# A nanobody against a Weissella cibaria toxin

The surface this nanobody covers is mostly helical, bordered by loops, and mixes nonpolar side chains with polar and charged ones. It belongs to a death-on-curing family toxin from a type II toxin-antitoxin system of Weissella cibaria. Every structure here, and every verdict on binding, comes from computation rather than measurement.

Target: MSQVKYLTAAEVLHLNETAIATLGGGNAGVQSPRAFDVVITQPQQIVFGQEMYPTIWLKAAYMMQQIVKTPVFVDGSKRTAMLVVQTFLTANGYDPRQIFLKMYRRLRLK

Starting nanobody: QVQLQESGGGLVQAGGSLRLSCAASGHTSSIYIMGWFRQAPGKEREFVGAIHRIISSTSYADSVKDRFTISRDNAKNTVYLEMNNLKPEDTAVYYCAANTTLLGLFSSEDAYNYWGQGTQVTVSS

The two are predicted to dock like this:
């Protein structure tokens, strides 16, 4: 039971709805269905027997970048990205406060 | 701003079952995670399990896995701890806790902002 728990399309959309409700305005919903599918599926991709995103931190960083930099949702992209990442990490037993340190280390190695 | 009240504790024979409830009130829309902890006499408070409010995700301590189940009724702002096949070592005060930041390690009591008063569970042999 050490497998990563991934968020479903319905769960991620629910988090966008939550983000919009807390903003007090804007429209929930998917703007780009292709980009949305990529956010859901890409973190768990395996190519030639290797995970494309082999750590929980890389999976979280990918989802954050895609949601923020690509118009996945009509509104609330930044808050949605934060909720998605925090929910994903906590659902897998990780503390979201560590994500900035992990992402900083990865970016500096590029 | 969030108040939590546990109920359902009591005395039960080993092998029996008991269901605890935790009713939340106040700013309940701010709650992301509800956790259950317990403290036996002479021991430190330990994690029992937690449930996310938004997604279908639960987690349990190894010692209670397969015997305890956490569920929620969001309409009532209530979470439940169903305890089956109870053992004398499950004797403790059980606490409900709420996380309103979606930060921290949810198996750590430090992640929880609000706590109930606790309810006693006693399992006789």
């Amino acid at each position: 039971m050490s497998q990563v728990k991934y968020l479903t399309a319905a769960e991620v959309l629910h988090l966008n709805e939550t983000a919009i409700a807390t903003l007090g305005g804007g429209n929930a919903g998917v703007q780009s269905p292709r980009a949305f599918d990529v956010v859901i599926t890409q973190p768990q991709q395996i190519v030639f027997g290797q995970e494309m995103y082999p750590t929980i931190w890389l999976k979280a960083a990918y989802m954050m970048q895609q949601i923020v930099k690509t118009p996945v949702f009509v509104d609330g992209s930044k808050r949605t990205a934060m909720l998605v990442v925090q929910t994903f990490l906590t659902a897998n037993g990780y503390d979201p406060r560590q994500i900035f340190l992990k992402m900083y280390r990865r970016l500096r190695l590029k | 701003q969030v108040q939590l009240q546990e109920s359902g504790g009591g005395l039960v024979q080993a092998g029996g079952s008991l269901r605890l409830s935790c009713a939340a009130s106040g700013h309940t829309s701010s709650i992301y995670i509800m956790g259950w902890f317990r403290q036996a006499p002479g021991k430190e408070r330990e994690f029992v399990g937690a449930i996310h409010r938004i997604i279908s995700s639960t987690s349990y301590a190894d010692s209670v896995k397969d015997r305890f189940t956490i569920s929620r009724d969001n309409a009532k702002n209530t979470v439940y701890l169903e305890m089956n096949n109870l053992k004398p070592e499950d004797t403790a005060v059980y606490y409900c806790a709420a996380n309103t930041t979606l930060l921290g390690l949810f198996s750590s009591e430090d992640a929880y902002n609000y706590w109930g008063q606790g309810t006693q569970v006693t399992v006789s042999s």

Numbering runs sequentially along each chain, not by an antibody scheme. All substitutions are in the nanobody, and each candidate is built on and compared with the working design, the best so far.

## I33F/H52F/T101S

Problem: What happens when CDR1 and CDR2 each receive a phenylalanine and CDR3 a serine?

Solution: The modelled interface improves, and this candidate becomes the working design. Phe52 keeps histidine's contact with target Thr90 and Ala91 but leaves Thr87. Phe33 has no lasting contact, and Ser101 gives up a backbone hydrogen bond to target Gln86, while the backbone of binder Thr58 gains one to Lys5. A nonpolar ring may suit the methyl groups of Thr90 and Ala91, but no single substitution can be credited.

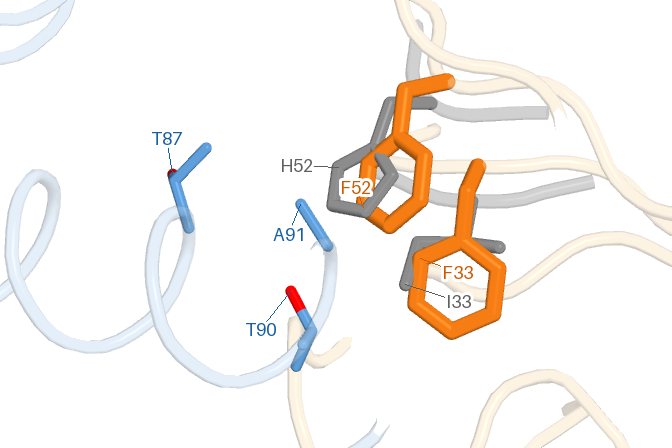
H52F and I33F near target Thr87, Thr90 and Ala91, with old side chains gray, new ones orange and target residues blue. In every panel, a dashed line is a polar contact in that particular model; only those that persist from model to model count as bonds in the text.

## S56A/S101G/L105M

Problem: How does the design respond to trimming both serines and introducing methionine?

Solution: It is predicted to bind far more weakly. The pose shifts, position 56 loses its backbone hydrogen bond to target Glu11, and binder Ile55 leaves Leu7. Gly101 bonds to target Arg79 and Met105 trades Tyr94 for Arg97, apparently without compensating.

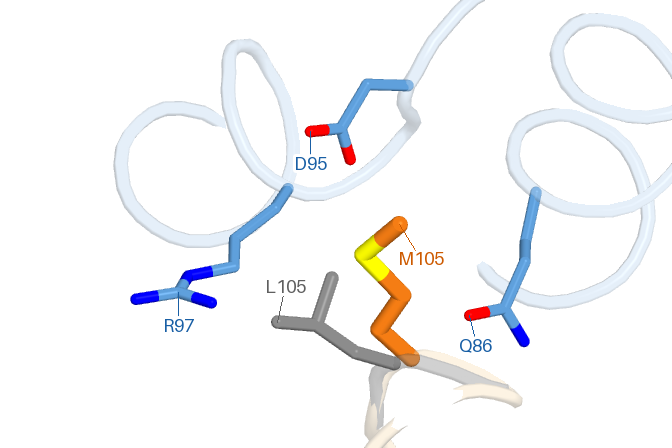
L105M near target Gln86, Asp95 and Arg97, with the earlier binder laid onto the new pose.

## I55Y

Problem: Does tyrosine suit this CDR2 position?

Solution: The candidate scores far below the working design and cannot be placed reliably. Ile55 sits against target Leu7, Glu11 and Thr87, a site that may be too tight for a long ring with a polar tip.

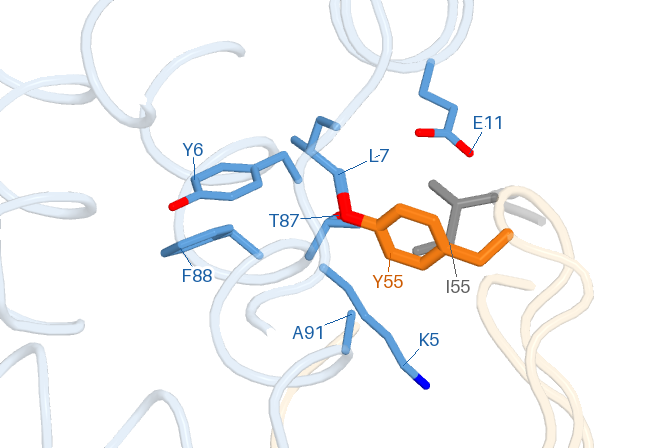
I55Y near target Leu7, Glu11, Thr87 and Ala91.

## G104Y

Problem: What follows from giving this CDR3 glycine an aromatic side chain?

Solution: The modelled interface deteriorates sharply, leaving no trustworthy pose. Gly104 hydrogen-bonds through its backbone to target Asp95, a close approach that may depend on having no side chain.

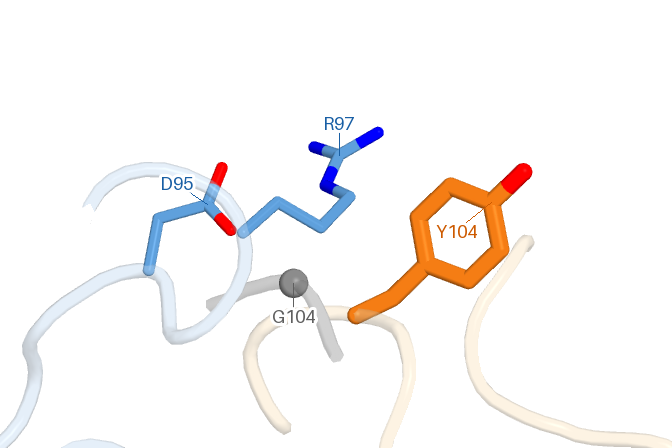
G104Y near target Asp95 and Arg97.

## F52W/I55A/L102Y

Problem: How do two larger side chains and one smaller one fare together?

Solution: A much weaker binder is expected, with no dependable pose. Tryptophan could crowd target Thr90 and Ala91, and alanine could leave a gap by Leu7. Tyrosine replaces a leucine that lies against target Gln86 and Thr87 and bonds to Gln86 through its backbone. The effects cannot be separated.

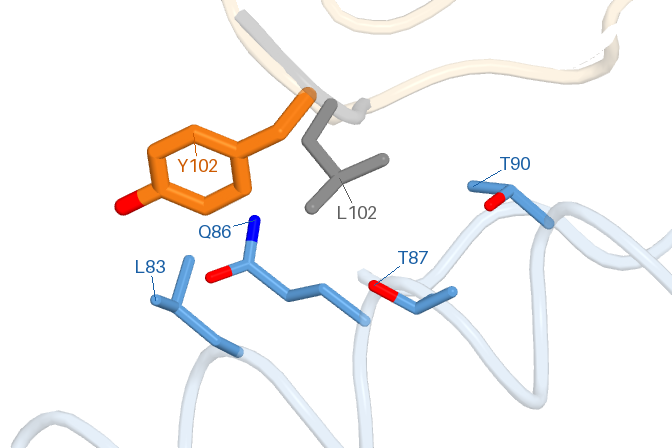
L102Y near target Leu83, Gln86, Thr87 and Thr90, with the candidate laid onto the earlier pose.

## I54H/I55T/L102S

Problem: What if three aliphatic residues become polar?

Solution: This is predicted to impair binding severely, and the pose becomes uncertain. Ile54 normally covers target His14 and Leu15, Ile55 reaches Leu7, and Leu102 rests on Gln86 and Thr87. Together, the replacements probably sacrifice too much hydrophobic contact.

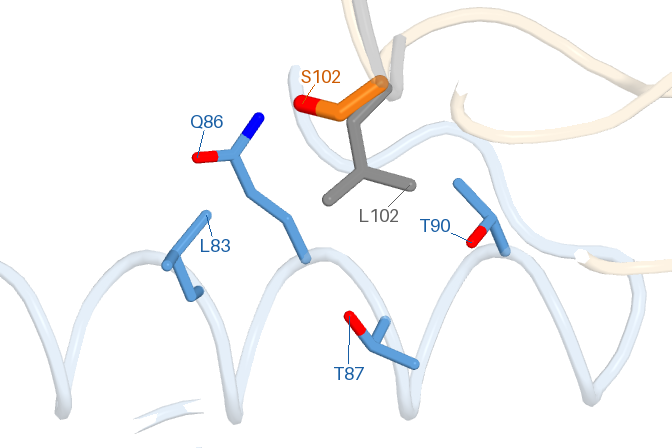
L102S near target Leu83, Gln86, Thr87 and Thr90, with the candidate laid onto the earlier pose.

## L103Y

Problem: How does tyrosine compare with this CDR3 leucine?

Solution: It scores below the working design. Tyr103 retains leucine's contacts with target Pro96 and Arg97 and adds Gln86, while binder Ile54 reaches Thr18. These gains leave the decline unexplained.

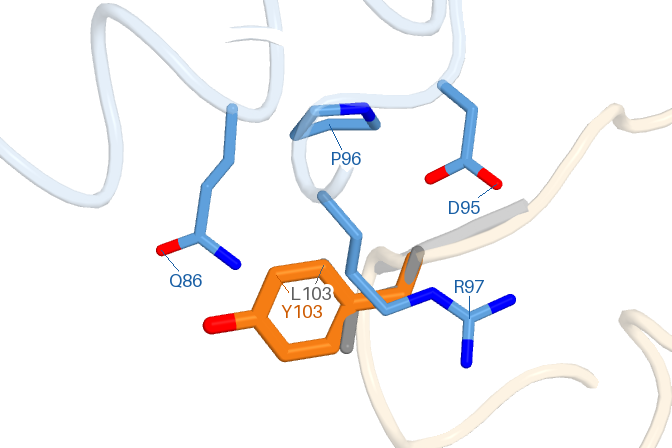
L103Y near target Gln86, Asp95, Pro96 and Arg97.

## I55N

Problem: Can an amide of similar size stand in for isoleucine?

Solution: Predicted binding is far weaker, and no reliable placement emerges. Burying asparagine beside target Leu7 and Thr87 would probably cost it hydrogen bonds to water.

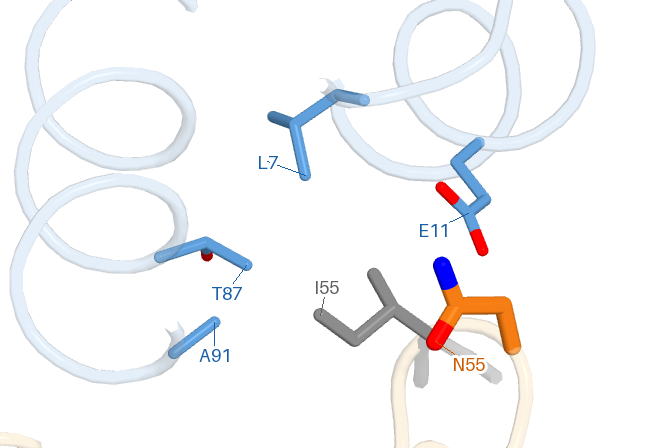
I55N near target Leu7, Glu11, Thr87 and Ala91, with the candidate laid onto the earlier pose.

## I55F

Problem: What about a nonpolar ring here?

Solution: The modelled interface deteriorates, though less than with tyrosine. Phe55 keeps target Glu11 and Thr87 but trades Leu7 for Leu15, which binder Ile54 loses. Binder Ser56 also loses its bond to Glu11, and gains elsewhere, including a salt bridge from binder Asp110 to Arg97, seem insufficient. Shape appears to matter alongside hydrophobicity.

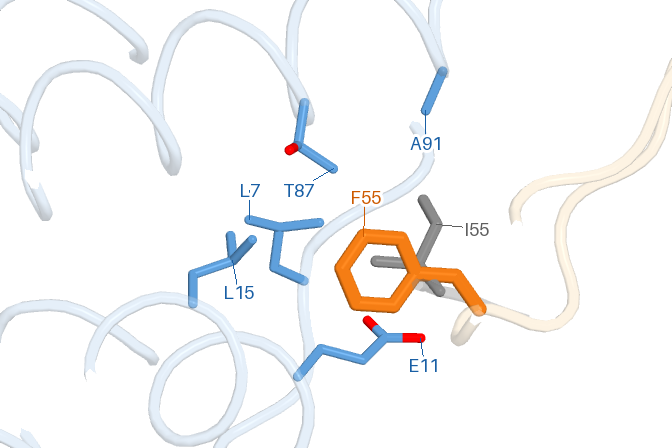
I55F near target Leu7, Glu11, Leu15 and Thr87.

## F52L/I55L/L102F

Problem: What happens when three hydrophobic residues change shape?

Solution: The candidate is expected to be a far weaker binder, and its position is unresolved. The original residues fit against target Ala91, Leu7 and Gln86 respectively. Keeping them nonpolar is evidently not enough, though the culprit is unknown.

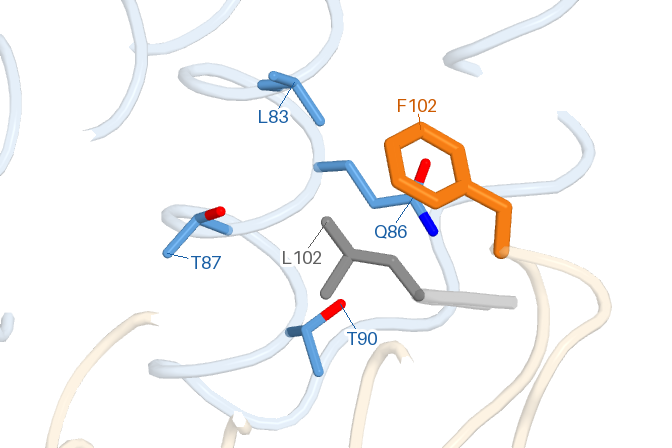
L102F near target Leu83, Gln86, Thr87 and Thr90.

## L103P

Problem: What does proline's rigid ring do within CDR3?

Solution: Predicted binding is about unchanged, so the working design stays. In a shifted pose, Pro103 leaves target Pro96 and Arg97 for Met82, Leu83, Gln86 and the target's own Tyr104. Binder Ser30 and Tyr32 gain contacts while CDR2 loses some, perhaps an even exchange.

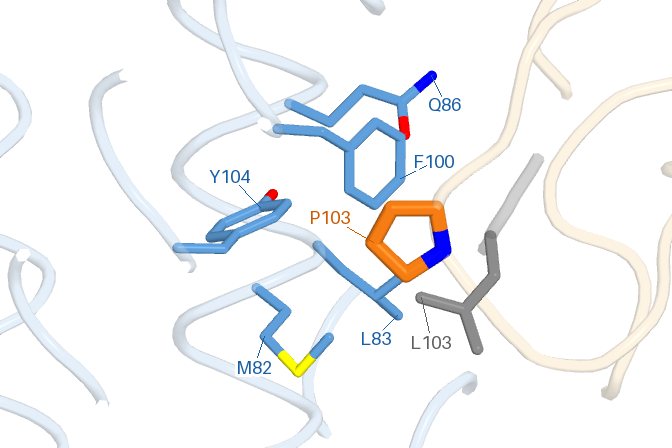
L103P near target Met82, Leu83, Gln86 and Tyr104, with the earlier binder laid onto the new pose.

## G104M

Problem: How does a flexible side chain fare in place of glycine?

Solution: It is predicted to impair binding greatly. Met104 touches target Arg97 but forfeits the backbone bond to Asp95, while binder Leu102 loses Thr87 and Leu103 loses Pro96. The added bulk seems to unseat its neighbors.

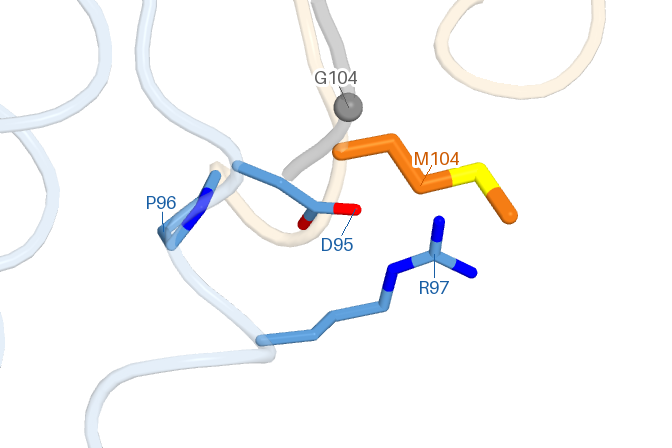
G104M near target Asp95, Pro96 and Arg97.

## I55K

Problem: What does a positive charge do at this CDR2 position?

Solution: The candidate scores far below the working design. Although lysine might pair with target Glu11, the nanobody adopts a different pose in which Lys55 has no persistent contact. The site again appears to prefer nonpolar carbon.

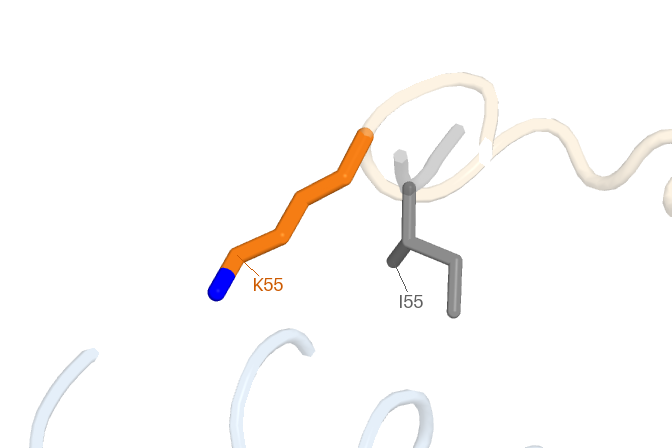
I55K, with the earlier binder laid onto the new pose.

## T58S/G104R/L105I

Problem: What comes of adding arginine alongside two conservative substitutions?

Solution: The modelled interface deteriorates markedly and the pose is in doubt. Thr58 had bonded to target Lys5, Gly104 to Asp95, and Leu105 had rested on Tyr94 and Asp95. Losing glycine is a plausible cause, given the earlier results, but is not isolated here.

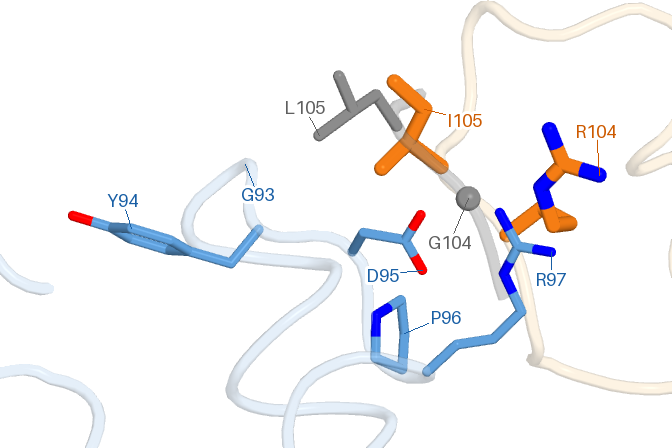
G104R and L105I near target Gly93, Tyr94, Asp95, Pro96 and Arg97.

## I54L/S101D/L102V

Problem: How do two aliphatic swaps combine with a new negative charge?

Solution: The candidate is predicted to bind much more weakly. Leu54 moves from target His14 and Leu15 to Thr18, and Asp101 finds no stable partner. Val102 touches target Leu83 and Gln86 but loses Thr87 and the backbone bond to Gln86. Binder Gly104 also loses its bond to Asp95, suggesting a loosened CDR3.

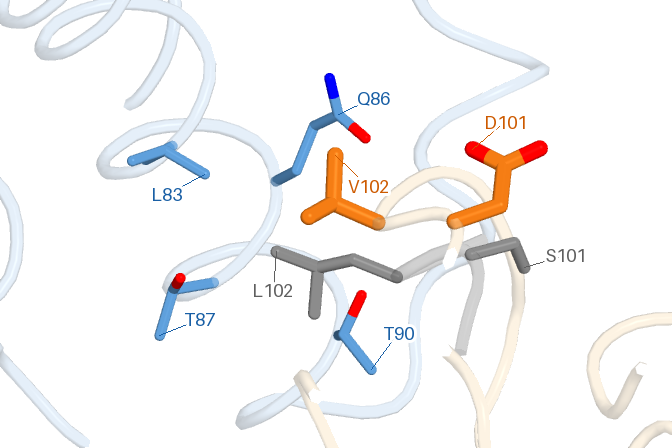
L102V and S101D near target Leu83, Gln86, Thr87 and Thr90.

## L105V

Problem: What does shortening this CDR3 leucine do?

Solution: It is predicted to improve binding, and the candidate becomes the working design. Leucine lay against target Tyr94 and Asp95, whereas valine only grazes Gly93 and Asp95, and binder Ile54 loses His14. The contacts do not account for the gain.

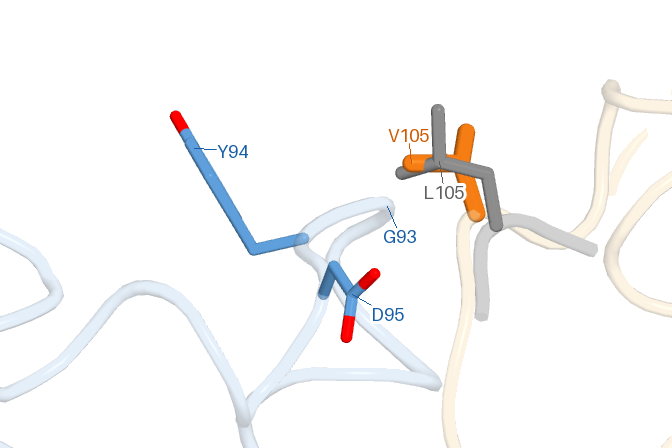
L105V near target Gly93, Tyr94 and Asp95.

## I54L

Problem: How does this CDR2 substitution behave on its own?

Solution: It is predicted to bind more tightly and is carried forward. Ile54 now touches only target Leu15, while leucine, branching farther from the backbone, covers His14 too. Its earlier setback may therefore reflect the accompanying substitutions.

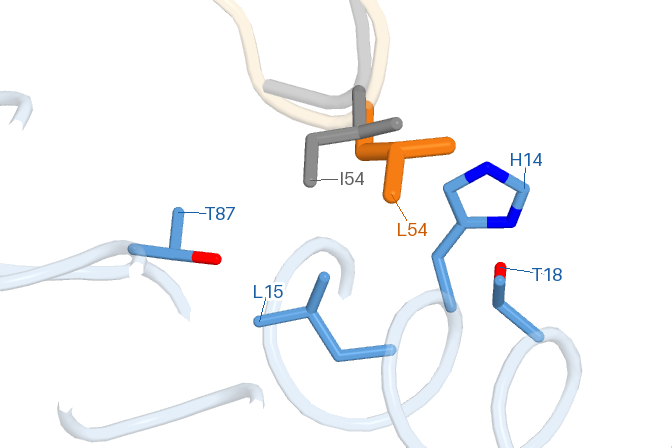
I54L near target His14, Leu15, Thr18 and Thr87.

## L103F

Problem: How does phenylalanine compare with leucine here?

Solution: The two score about level, so Leu103 remains. Like tyrosine, Phe103 adds target Gln86 to Pro96 and Arg97. Tyrosine's decline may thus stem from its hydroxyl, although the two were tried in different working designs.

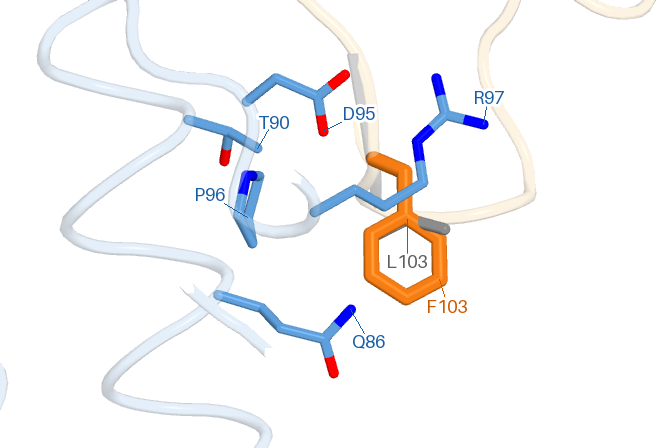
L103F near target Gln86, Asp95, Pro96 and Arg97.

## The resulting design

The best design carries I33F/H52F/I54L/T101S/L105V. It scores far above the starting nanobody, with a confidently modelled interface.

Final nanobody: QVQLQESGGGLVQAGGSLRLSCAASGHTSSIYFMGWFRQAPGKEREFVGAIFRLISSTSYADSVKDRFTISRDNAKNTVYLEMNNLKPEDTAVYYCAANTSLLGVFSSEDAYNYWGQGTQVTVSS

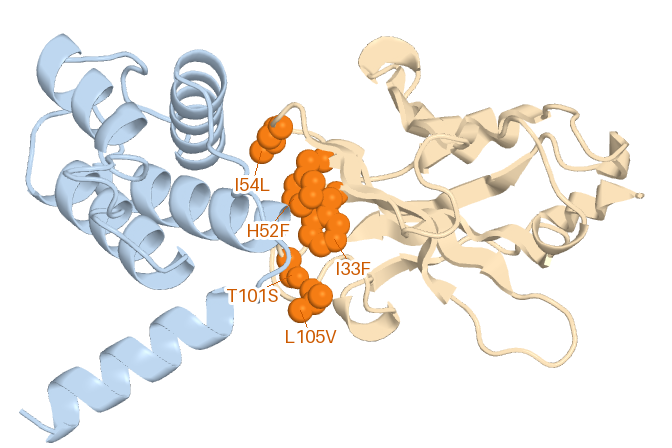
The final complex, with the target pale blue, the binder pale orange and side chains that differ from the start as orange spheres.

## What this target wants

The predictions favor a closely fitted hydrophobic CDR2: Ile55 against target Leu7, Glu11 and Thr87, and Leu54 over His14 and Leu15. Binder Phe52 covers target Thr90 and Ala91, with Phe33 now also meeting Thr90, though neither is tested alone. The backbones of binder Ser56 and Thr58 bond to target Glu11 and Lys5.

In CDR3, they favor Gly104 for its backbone bond to target Asp95, and valine over leucine at 105. Leu102, against target Gln86, Thr87 and Thr90, seems worth keeping, although it is only ever replaced in combination. Binder position 103 tolerates leucine, phenylalanine or, with a shifted pose, proline.

They disfavor aromatic, polar or charged residues at binder position 55, bulk at 104 and tyrosine at 103. Additional contacts alone do not ensure tighter predicted binding.